Mutations in an antibody Fv directed at RsbS

The target was RsbS, a negative regulator of sigma-B, from Gammaproteobacteria. The site centred on a short, largely hydrophobic helix and the loops around it.

Target sequence: MEQAIPINRLKQALIVSFQVDLSLSLLATFEMTLLSRLSEEGIKGVLIDLSGLKTCGCDELMGLLALAKAVEMMGRHCVFVGLRPGLVMGMLDVGMDTSEMVSVASLEQGMELL

Starting Fv: VH: QVQLQESGAGLVKPSETLSLTCGVAGGSISNQIWSWIRQPPGKGLEWIGEILFKALKWYNPSLKSRVTISVDTSKSQFSLKLSSVTAADTAVYYCARLGYSRERGQFVEYWGQGTLVTVSS VL: DIQMTQSPSILSASVGDRVTITCRASQSIDRWLAWYQQKPGKAPTLVIYDATTLQSGVPSRFSGTESGTEFTLTISSLQPDDFATYYCQQGDDEPITFGQGTKLEIK

Folding the sequences together gives this model.
């Protein structure tokens, strides 16, 4: 099955939903697409909806962190939406500093932070 | 060895807010998943919700509109508020620490002693 | 919500008996199932997690199995301390849900 991850724009935000298993190759392809979209006029940030993602591997979790840092380095906010407890604990297991993560329960709440 | 102790009023009037606090001893409150679970008399167990850090919260959809769970790291405590209670909320309330396995599976690692809260006029 | 169905509701047995309690999930939960023991007036205590892994300090007469959506708790030779109510619990998806319990009574 084709694995393109759609990037939808709503006002000042790019909205991304991961609805399938996450892989390193999928992340690499997606990152290039996302970073190119950050240059669109008026974009202030990215909402990454992880509510459909129950688990992913250690390398994939590190890839998500790297993606969020890349968005922040480009001067945009990166907000996670709908994190499951197991995913957060997995991030802690790979040594991520989750205390600086910005996470909310819903896309509406995420839009309010941008 | 982690020890958990519930405290709060044992009698709450209908329509009021049930409020409980769990004291955590023998371990760090940081980077752990803290939960409330209840058991109506003679019935089974119901997960109310859980919290990680101060803001990452997951609630049972059946209770979501009435539940608030919070953490006070300076006091090594976490708390439960359940608003608009009825007789159906009468139960033994347990605070708990959850464990997890391989990024996913959750289980209850430690239970508090439990405290009975009765909702009655 | 994932429903957990335990059977039997009540199990009468004698010291030394081998007993099995069954728990069935309404959908796949992988191996993310736990068993708890609860004595009257006490909080539950963890017996098994991840379907088959014994919690530290639990006697080896306790064991768990998994097959599809069906899980079992077996006590190979009942001791007096084992008479209690047992609950299964799925930890695969929120809300976390429990079986209705099995009361293990002395015959």
């Amino acid at each position: 099955m084709e694995q393109a991850i759609p990037i939808n724009r709503l006002k000042q935000a790019l909205i991304v939903s991961f609805q399938v298993d996450l892989s390193l190759s999928l992340l690499a392809t997606f990152e290039m697409t996302l970073l190119s979209r950050l240059s669109e006029e008026g974009i202030k940030g990215v909402l990454i909806d992880l509510s459909g993602l129950k688990t992913c591997g250690c390398d994939e979790l590190m890839g998500l962190l790297a993606l969020a840092k890349a968005v922040e380095m480009m001067g945009r906010h990166c907000v996670f939406v709908g994190l499951r407890p197991g995913l957060v604990m997995g991030m802690l297991d790979v040594g991520m500093d989750t205390s600086e993560m910005v996470s909310v329960a819903s896309l509406e709440q995420g839009m309010e932070l941008l | 060895q982690v020890q958990l102790q519930e405290s709060g009023a044992g009698l709450v009037k209908p329509s009021e807010t049930l409020s409980l606090t769990c004291g955590v001893a023998g371990g760090s409150i940081s980077n752990q998943i803290w939960s409330w679970i209840r058991q109506p008399p003679g019935k089974g167990l119901e997960w109310i919700g859980e919290i990680l850090f101060k803001a990452l919260k997951w609630y049972n959809p059946s209770l979501k509109s009435r539940v608030t769970i919070s953490v006070d790291t300076s006091k090594s405590q976490f708390s439960l508020k359940l608003s608009s209670v009825t007789a159906a909320d009468t139960a033994v309330y347990y605070c708990a620490r959850l464990g997890y396995s391989r990024e996913r599976g959750q289980f209850v690692e430690y239970w508090g002693q439990g405290t009975l809260v009765t909702v009655s006029s | 919500d994932i429903q957990m169905t335990q059977s039997p509701s009540i199990l009468s047995a004698s010291v030394g008996d081998r007993v099995t309690i069954t728990c069935r999930a309404s959908q796949s939960i992988d191996r993310w199932l736990a068993w708890y023991q609860q004595k009257p007036g006490k909080a539950p205590t963890l017996v098994i997690y991840d379907a088959t892994t014994l919690q530290s300090g639990v006697p080896s007469r306790f064991s768990g199995t998994e097959s599809g959506t069906e899980f079992t708790l077996t006590i190979s030779s009942l001791q007096p301390d084992d008479f209690a109510t047992y609950y299964c619990q799925q930890g695969d998806d929120e809300p976390i849900t429990f079986g209705q319990g099995t009361k293990l009574e002395i015959k």

Residues are numbered sequentially along each chain, not by an antibody convention. Every structure and every verdict on binding came from computation rather than measurement. Each round mutated the incumbent, the best design up to that point.

Round 1. Applied to the starting design, heavy-chain L52R/F53H was predicted to disfavor binding and was dropped. L52 had rested on target V88, and F53 on target L92. The variant could not be placed reliably, so a mismatch between its polar side chains and this greasy patch was only an inference.

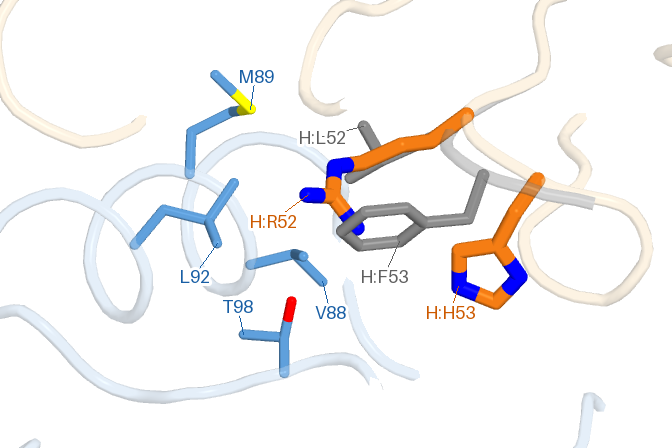
Heavy-chain L52R/F53H overlaid on the earlier pose near target V88 and L92, with old side chains gray, new ones orange and target residues blue. In every panel, a dashed line is a polar contact in that particular model; the description keeps to bonds found in a majority of the models.

Round 2. Heavy-chain R102K/R104N with light-chain D92E, all within the binding loops, had a neutral influence on predicted binding, and the incumbent stayed. N104 removed a positive charge close to target K54 but only grazed the surface. Light-chain E92 kept the salt bridge to target K54 and added a hydrogen bond from its backbone to target R84. Heavy-chain position 102 made no lasting contact either way.

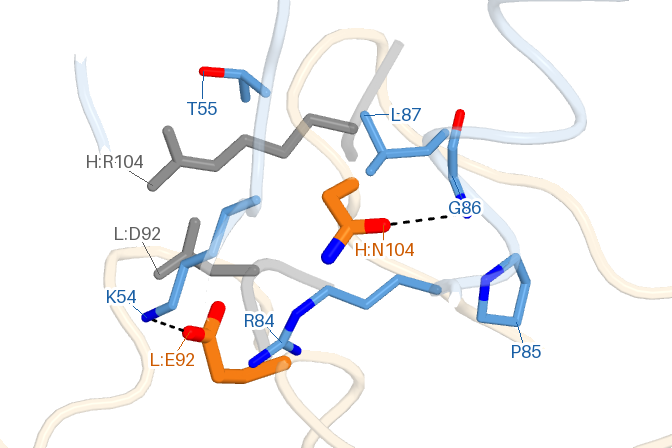
Heavy-chain R104N and light-chain D92E near target K54, T55 and R84.

Round 3. With heavy-chain F53N/L56I/K57I present, the modelled hold tightened greatly, and this became the incumbent. In CDR-H2, N53 traded packing on target L92 for a hydrogen bond to T98, while I56 reached target M101 and S103 as well as V88. The backbones of heavy-chain A55 and I57 now hydrogen-bonded to that of target S103. This strand-like pairing probably outweighed the loss of the light-chain D92 salt bridge, though no single mutation could be credited.

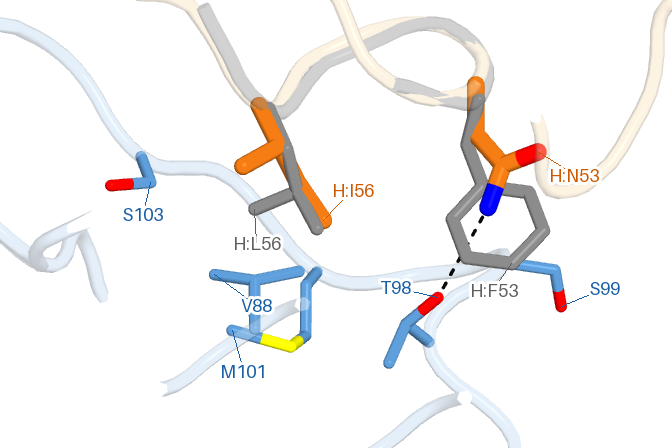
Heavy-chain L56I and F53N near target V88, T98, M101 and S103, with the old binder overlaid on the new pose.

Round 4. When heavy-chain I56R/I57N was applied, predicted binding went down sharply, and the pair was discarded. I56 had lain against target V88, M101 and S103, next to the backbone bond made by I57. No trustworthy pose emerged, but burying arginine's charge among those side chains would plausibly be costly.

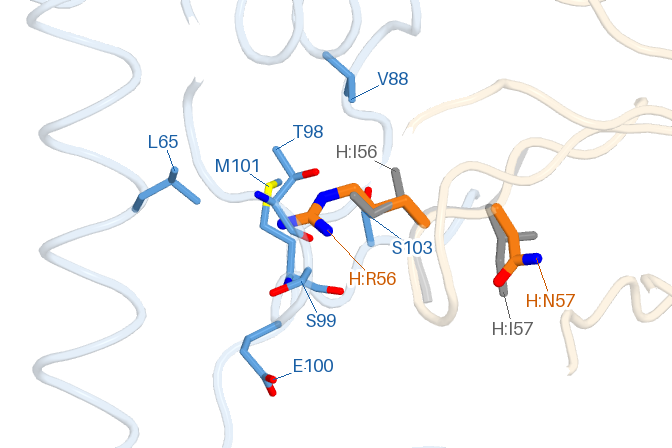
Heavy-chain I56R/I57N overlaid on the earlier pose near target V88, M101 and S103.

Round 5. On the incumbent, heavy-chain N31V/L52R strongly disfavored predicted binding and was not kept. N31 had touched target L92, and L52 both V88 and L92. As in round 1, a variant with arginine at 52 could not be placed with confidence, which suggested that the helix face tolerated a long, charged side chain poorly.

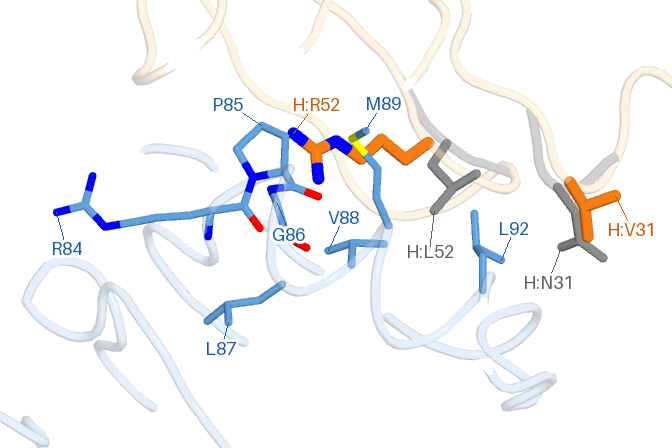
Heavy-chain N31V/L52R overlaid on the earlier pose near target V88, M89 and L92.

Round 6. Heavy-chain I33W/N53Y, in CDR-H1 and CDR-H2, disfavored modelled binding, leaving the incumbent in place. W33 covered target P85 and V88 in addition to M89, but heavy-chain L52 came off V88. Y53 leaned on target S99 and gave up the hydrogen bond to T98. The bulky rings may have displaced useful contacts while making their own.

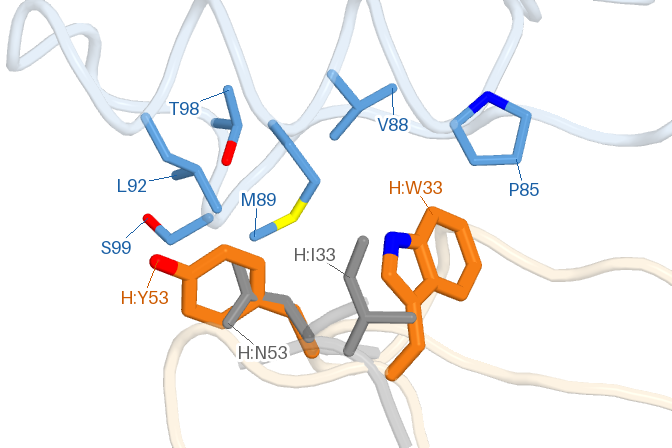
Heavy-chain I33W/N53Y beside target P85, V88, M89, T98 and S99.

Round 7. With heavy-chain I33F/I57L in place, the predicted hold tightened markedly, giving a new incumbent. F33 spanned target M89 and L92, where isoleucine had met only M89, and L57 preserved the backbone bond to target S103. A flat ring suits such a nonpolar surface and may have driven the gain, although it was not tested alone. Some contacts lapsed, including the salt bridge from light-chain D93 to target R84.

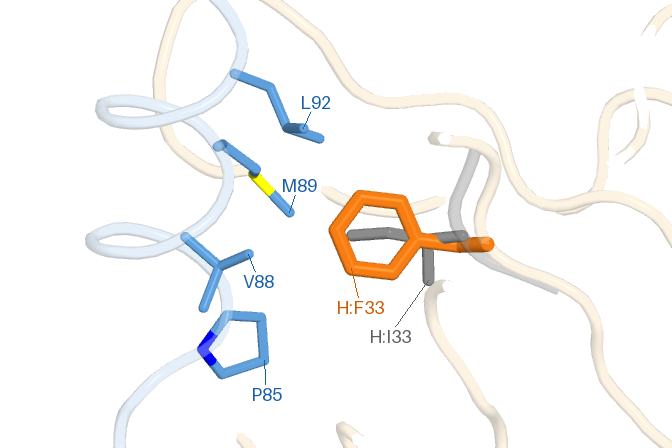
Heavy-chain I33F beside target P85, V88, M89 and L92.

Round 8. When heavy-chain N31T/W58F/E103H was introduced, computed binding fell steeply, and the variant was set aside. F58 still lay against target P85 and V88, but without the indole NH it could not hydrogen-bond to the backbone of target L83. T31 lost touch with target L92, and H103, like the glutamate before it, only brushed the surface. The missing indole bond was a likely contributor.

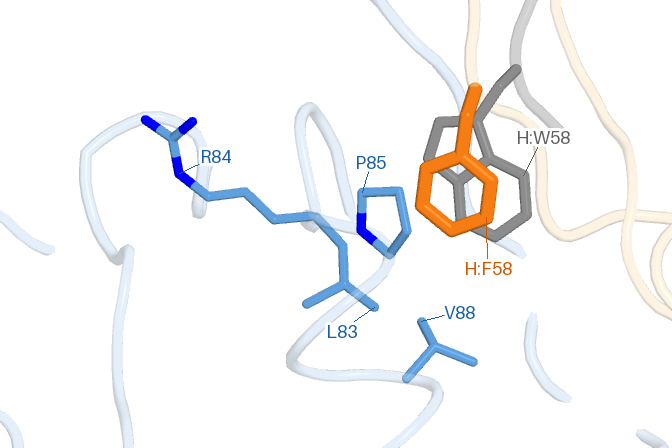
Heavy-chain W58F beside target L83, R84, P85 and V88.

Round 9. Applied to the incumbent, heavy-chain F33M/N53G with light-chain D93T heavily disfavored predicted binding and was rejected. M33 kept target M89 but lost L92, and G53 had no side chain to offer target T98 or S99. Light-chain T93 lost a marginal contact with target R84. Thinner coverage of the site probably explained the drop.

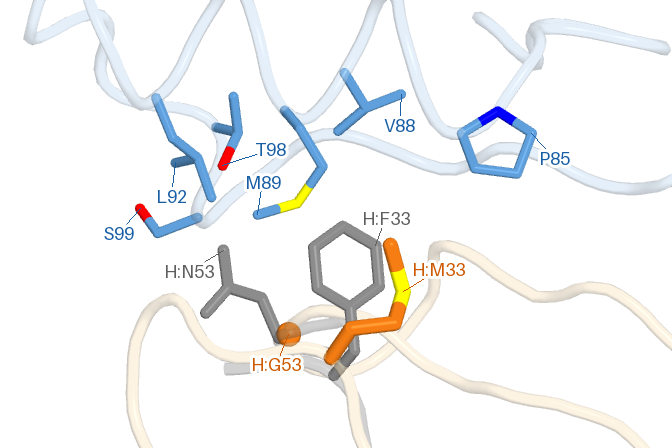
Heavy-chain F33M/N53G beside target M89, L92, T98 and S99.

Round 10. Within the binding loops, heavy-chain A55V with light-chain E94M strongly disfavored modelled binding, so the incumbent stood. V55 retained both the packing on target V102 and the backbone bond to S103, and M94 stayed on target P85. Heavy-chain F33 shifted from target L92 to P85, but the contacts did not explain so large a loss.

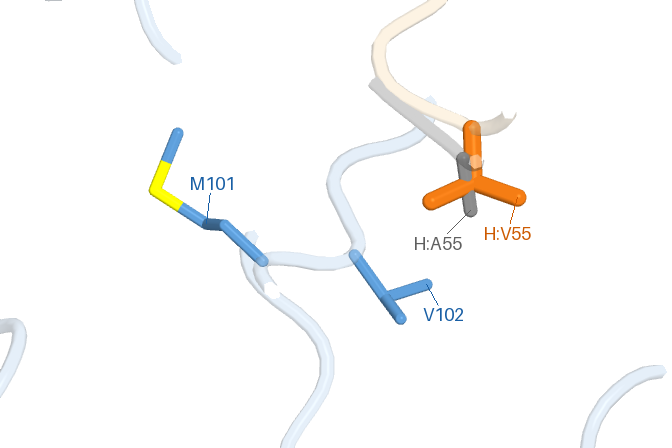
Heavy-chain A55V beside target M101 and V102.

Round 11. With heavy-chain L52F/W58Y present, the predicted hold loosened, and neither mutation was retained. F52 reached target V88 and T98 as well as L92, whereas Y58 lost tryptophan's bond to target L83 and its packing on P85 and V88. Taken with round 8, this suggested that a smaller aromatic could not stand in for the indole.

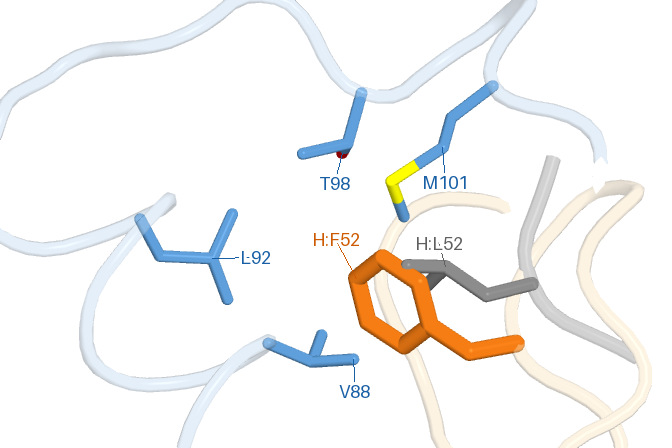
Heavy-chain L52F beside target V88, L92, T98 and M101.

Round 12. When heavy-chain L57G/Y59L was applied, predicted binding went far down, and the incumbent remained. G57 lost the backbone bond to target S103, L59 lost a glancing contact with target Q109, and heavy-chain I56 left target V88. Glycine has the backbone atoms needed for that bond, so its flexibility may have unsettled the paired segment.

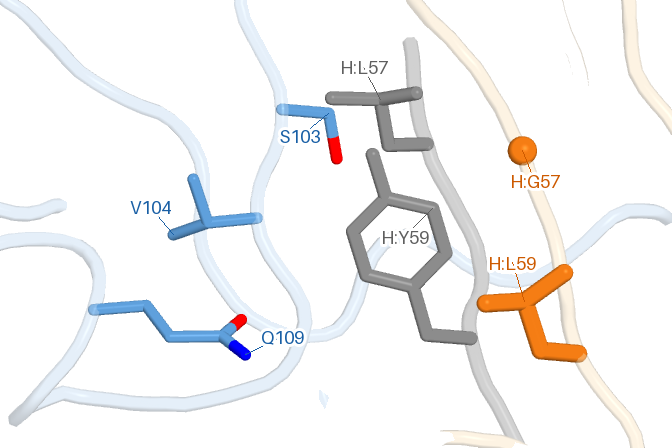
Heavy-chain L57G/Y59L beside target S103, V104 and Q109.

Round 13. On the incumbent, heavy-chain N53T/Y100F was predicted to be binding-neutral and was not carried forward. T53 let go of target T98 and S99. F100, lacking the hydroxyl, lost the hydrogen bond to target D93 but lay across P85, G86 and M89. Either those polar contacts were worth little, or new packing compensated for them.

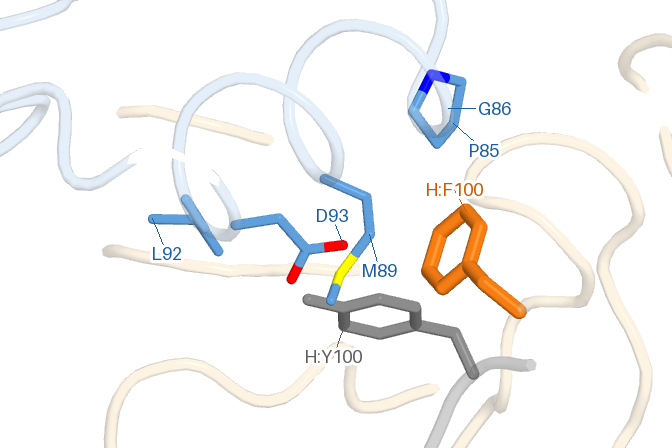
Heavy-chain Y100F beside target P85, G86, M89 and D93.

Round 14. Heavy-chain L52V/E103S, in CDR-H2 and CDR-H3, favored predicted binding and became the incumbent. V52 sat on target V88 instead of L92, and heavy-chain F33 made the same exchange. Glutamate had only skimmed target G86 and M89, whereas the new serine hydrogen-bonded to target D93. A small neutral donor should suit that carboxylate better than another acid, though either mutation might have contributed.

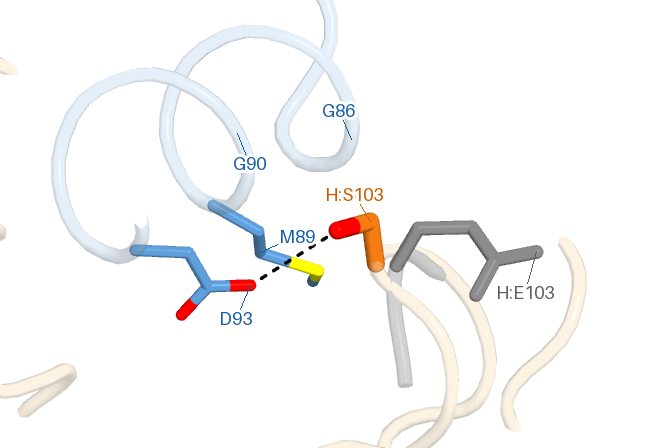
Heavy-chain E103S beside target G86, M89, G90 and D93.

Round 15. With heavy-chain A55G/E109N present, the modelled hold stayed about the same, as did the choice of incumbent. G55 lost the packing on target V102 but kept the backbone bond to target S103, while heavy-chain position 109 had no steady contact before or after. The backbone at 55 therefore seemed to matter more than the methyl group.

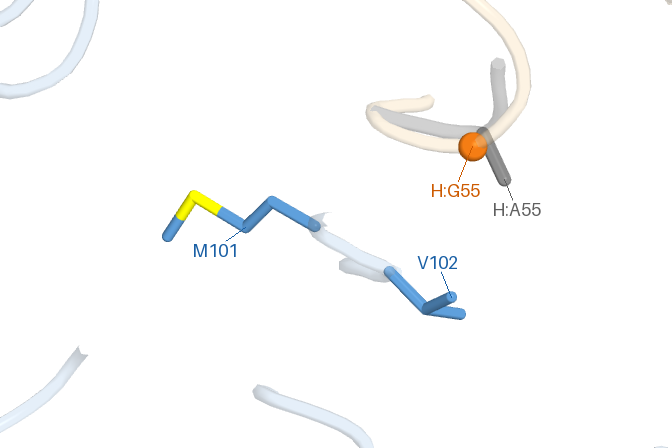
Heavy-chain A55G beside target M101 and V102.

Round 16. When heavy-chain I56L/Y100F was applied, predicted binding went down, and the pair was dropped. L56 kept target V88 and M101 but lost S103, and the backbone bond from heavy-chain L57 also disappeared. F100 behaved as it had in the neutral round 13, so suspicion fell on position 56, where isoleucine's beta branch may have supported an extended backbone.

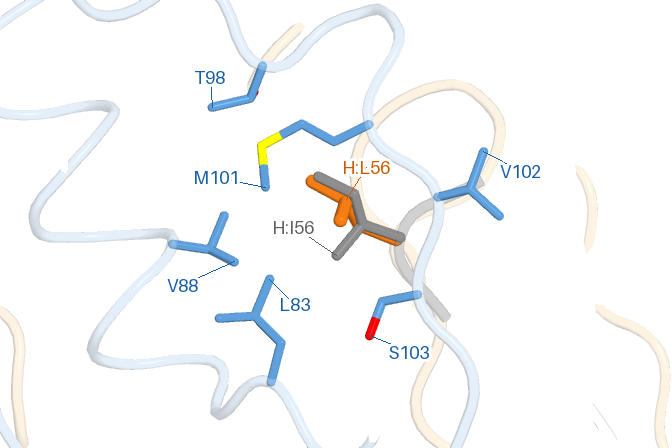
Heavy-chain I56L beside target V88, M101 and S103.

The best design overall was that of round 14, carrying heavy-chain I33F/L52V/F53N/L56I/K57L/E103S. Its interface was modelled with confidence, and its predicted binding ranked far above that of the start.

Final Fv: VH: QVQLQESGAGLVKPSETLSLTCGVAGGSISNQFWSWIRQPPGKGLEWIGEIVNKAILWYNPSLKSRVTISVDTSKSQFSLKLSSVTAADTAVYYCARLGYSRSRGQFVEYWGQGTLVTVSS VL: DIQMTQSPSILSASVGDRVTITCRASQSIDRWLAWYQQKPGKAPTLVIYDATTLQSGVPSRFSGTESGTEFTLTISSLQPDDFATYYCQQGDDEPITFGQGTKLEIK

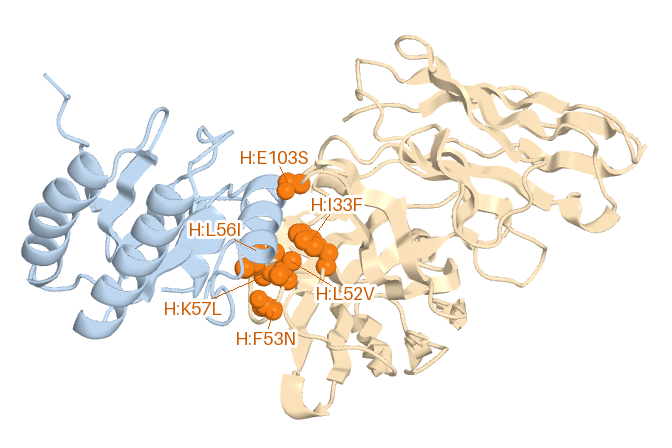
The final complex, with the target pale blue, the binder pale orange and side chains that differ from the start as orange spheres.

The predictions favored a binder that paired CDR-H2 with the backbone of target S103 while covering the hydrophobic helix. On the heavy chain, the pairing went best with a small residue at 55, isoleucine at 56 and leucine or isoleucine at 57. The helix was best covered by phenylalanine at 33, a compact aliphatic residue at 52 and tryptophan at 58, which also bonded to the backbone of target L83. At the polar edge, heavy-chain N53 suited target T98, and heavy-chain Y100 and S103 suited target D93, although N53 and Y100 could be replaced together at little predicted cost. Light-chain salt bridges appeared dispensable. The heavy-chain substitutions to avoid, each judged only in combination with others, were arginine at 52 or 56, glycine at 57 and smaller aromatics at 58.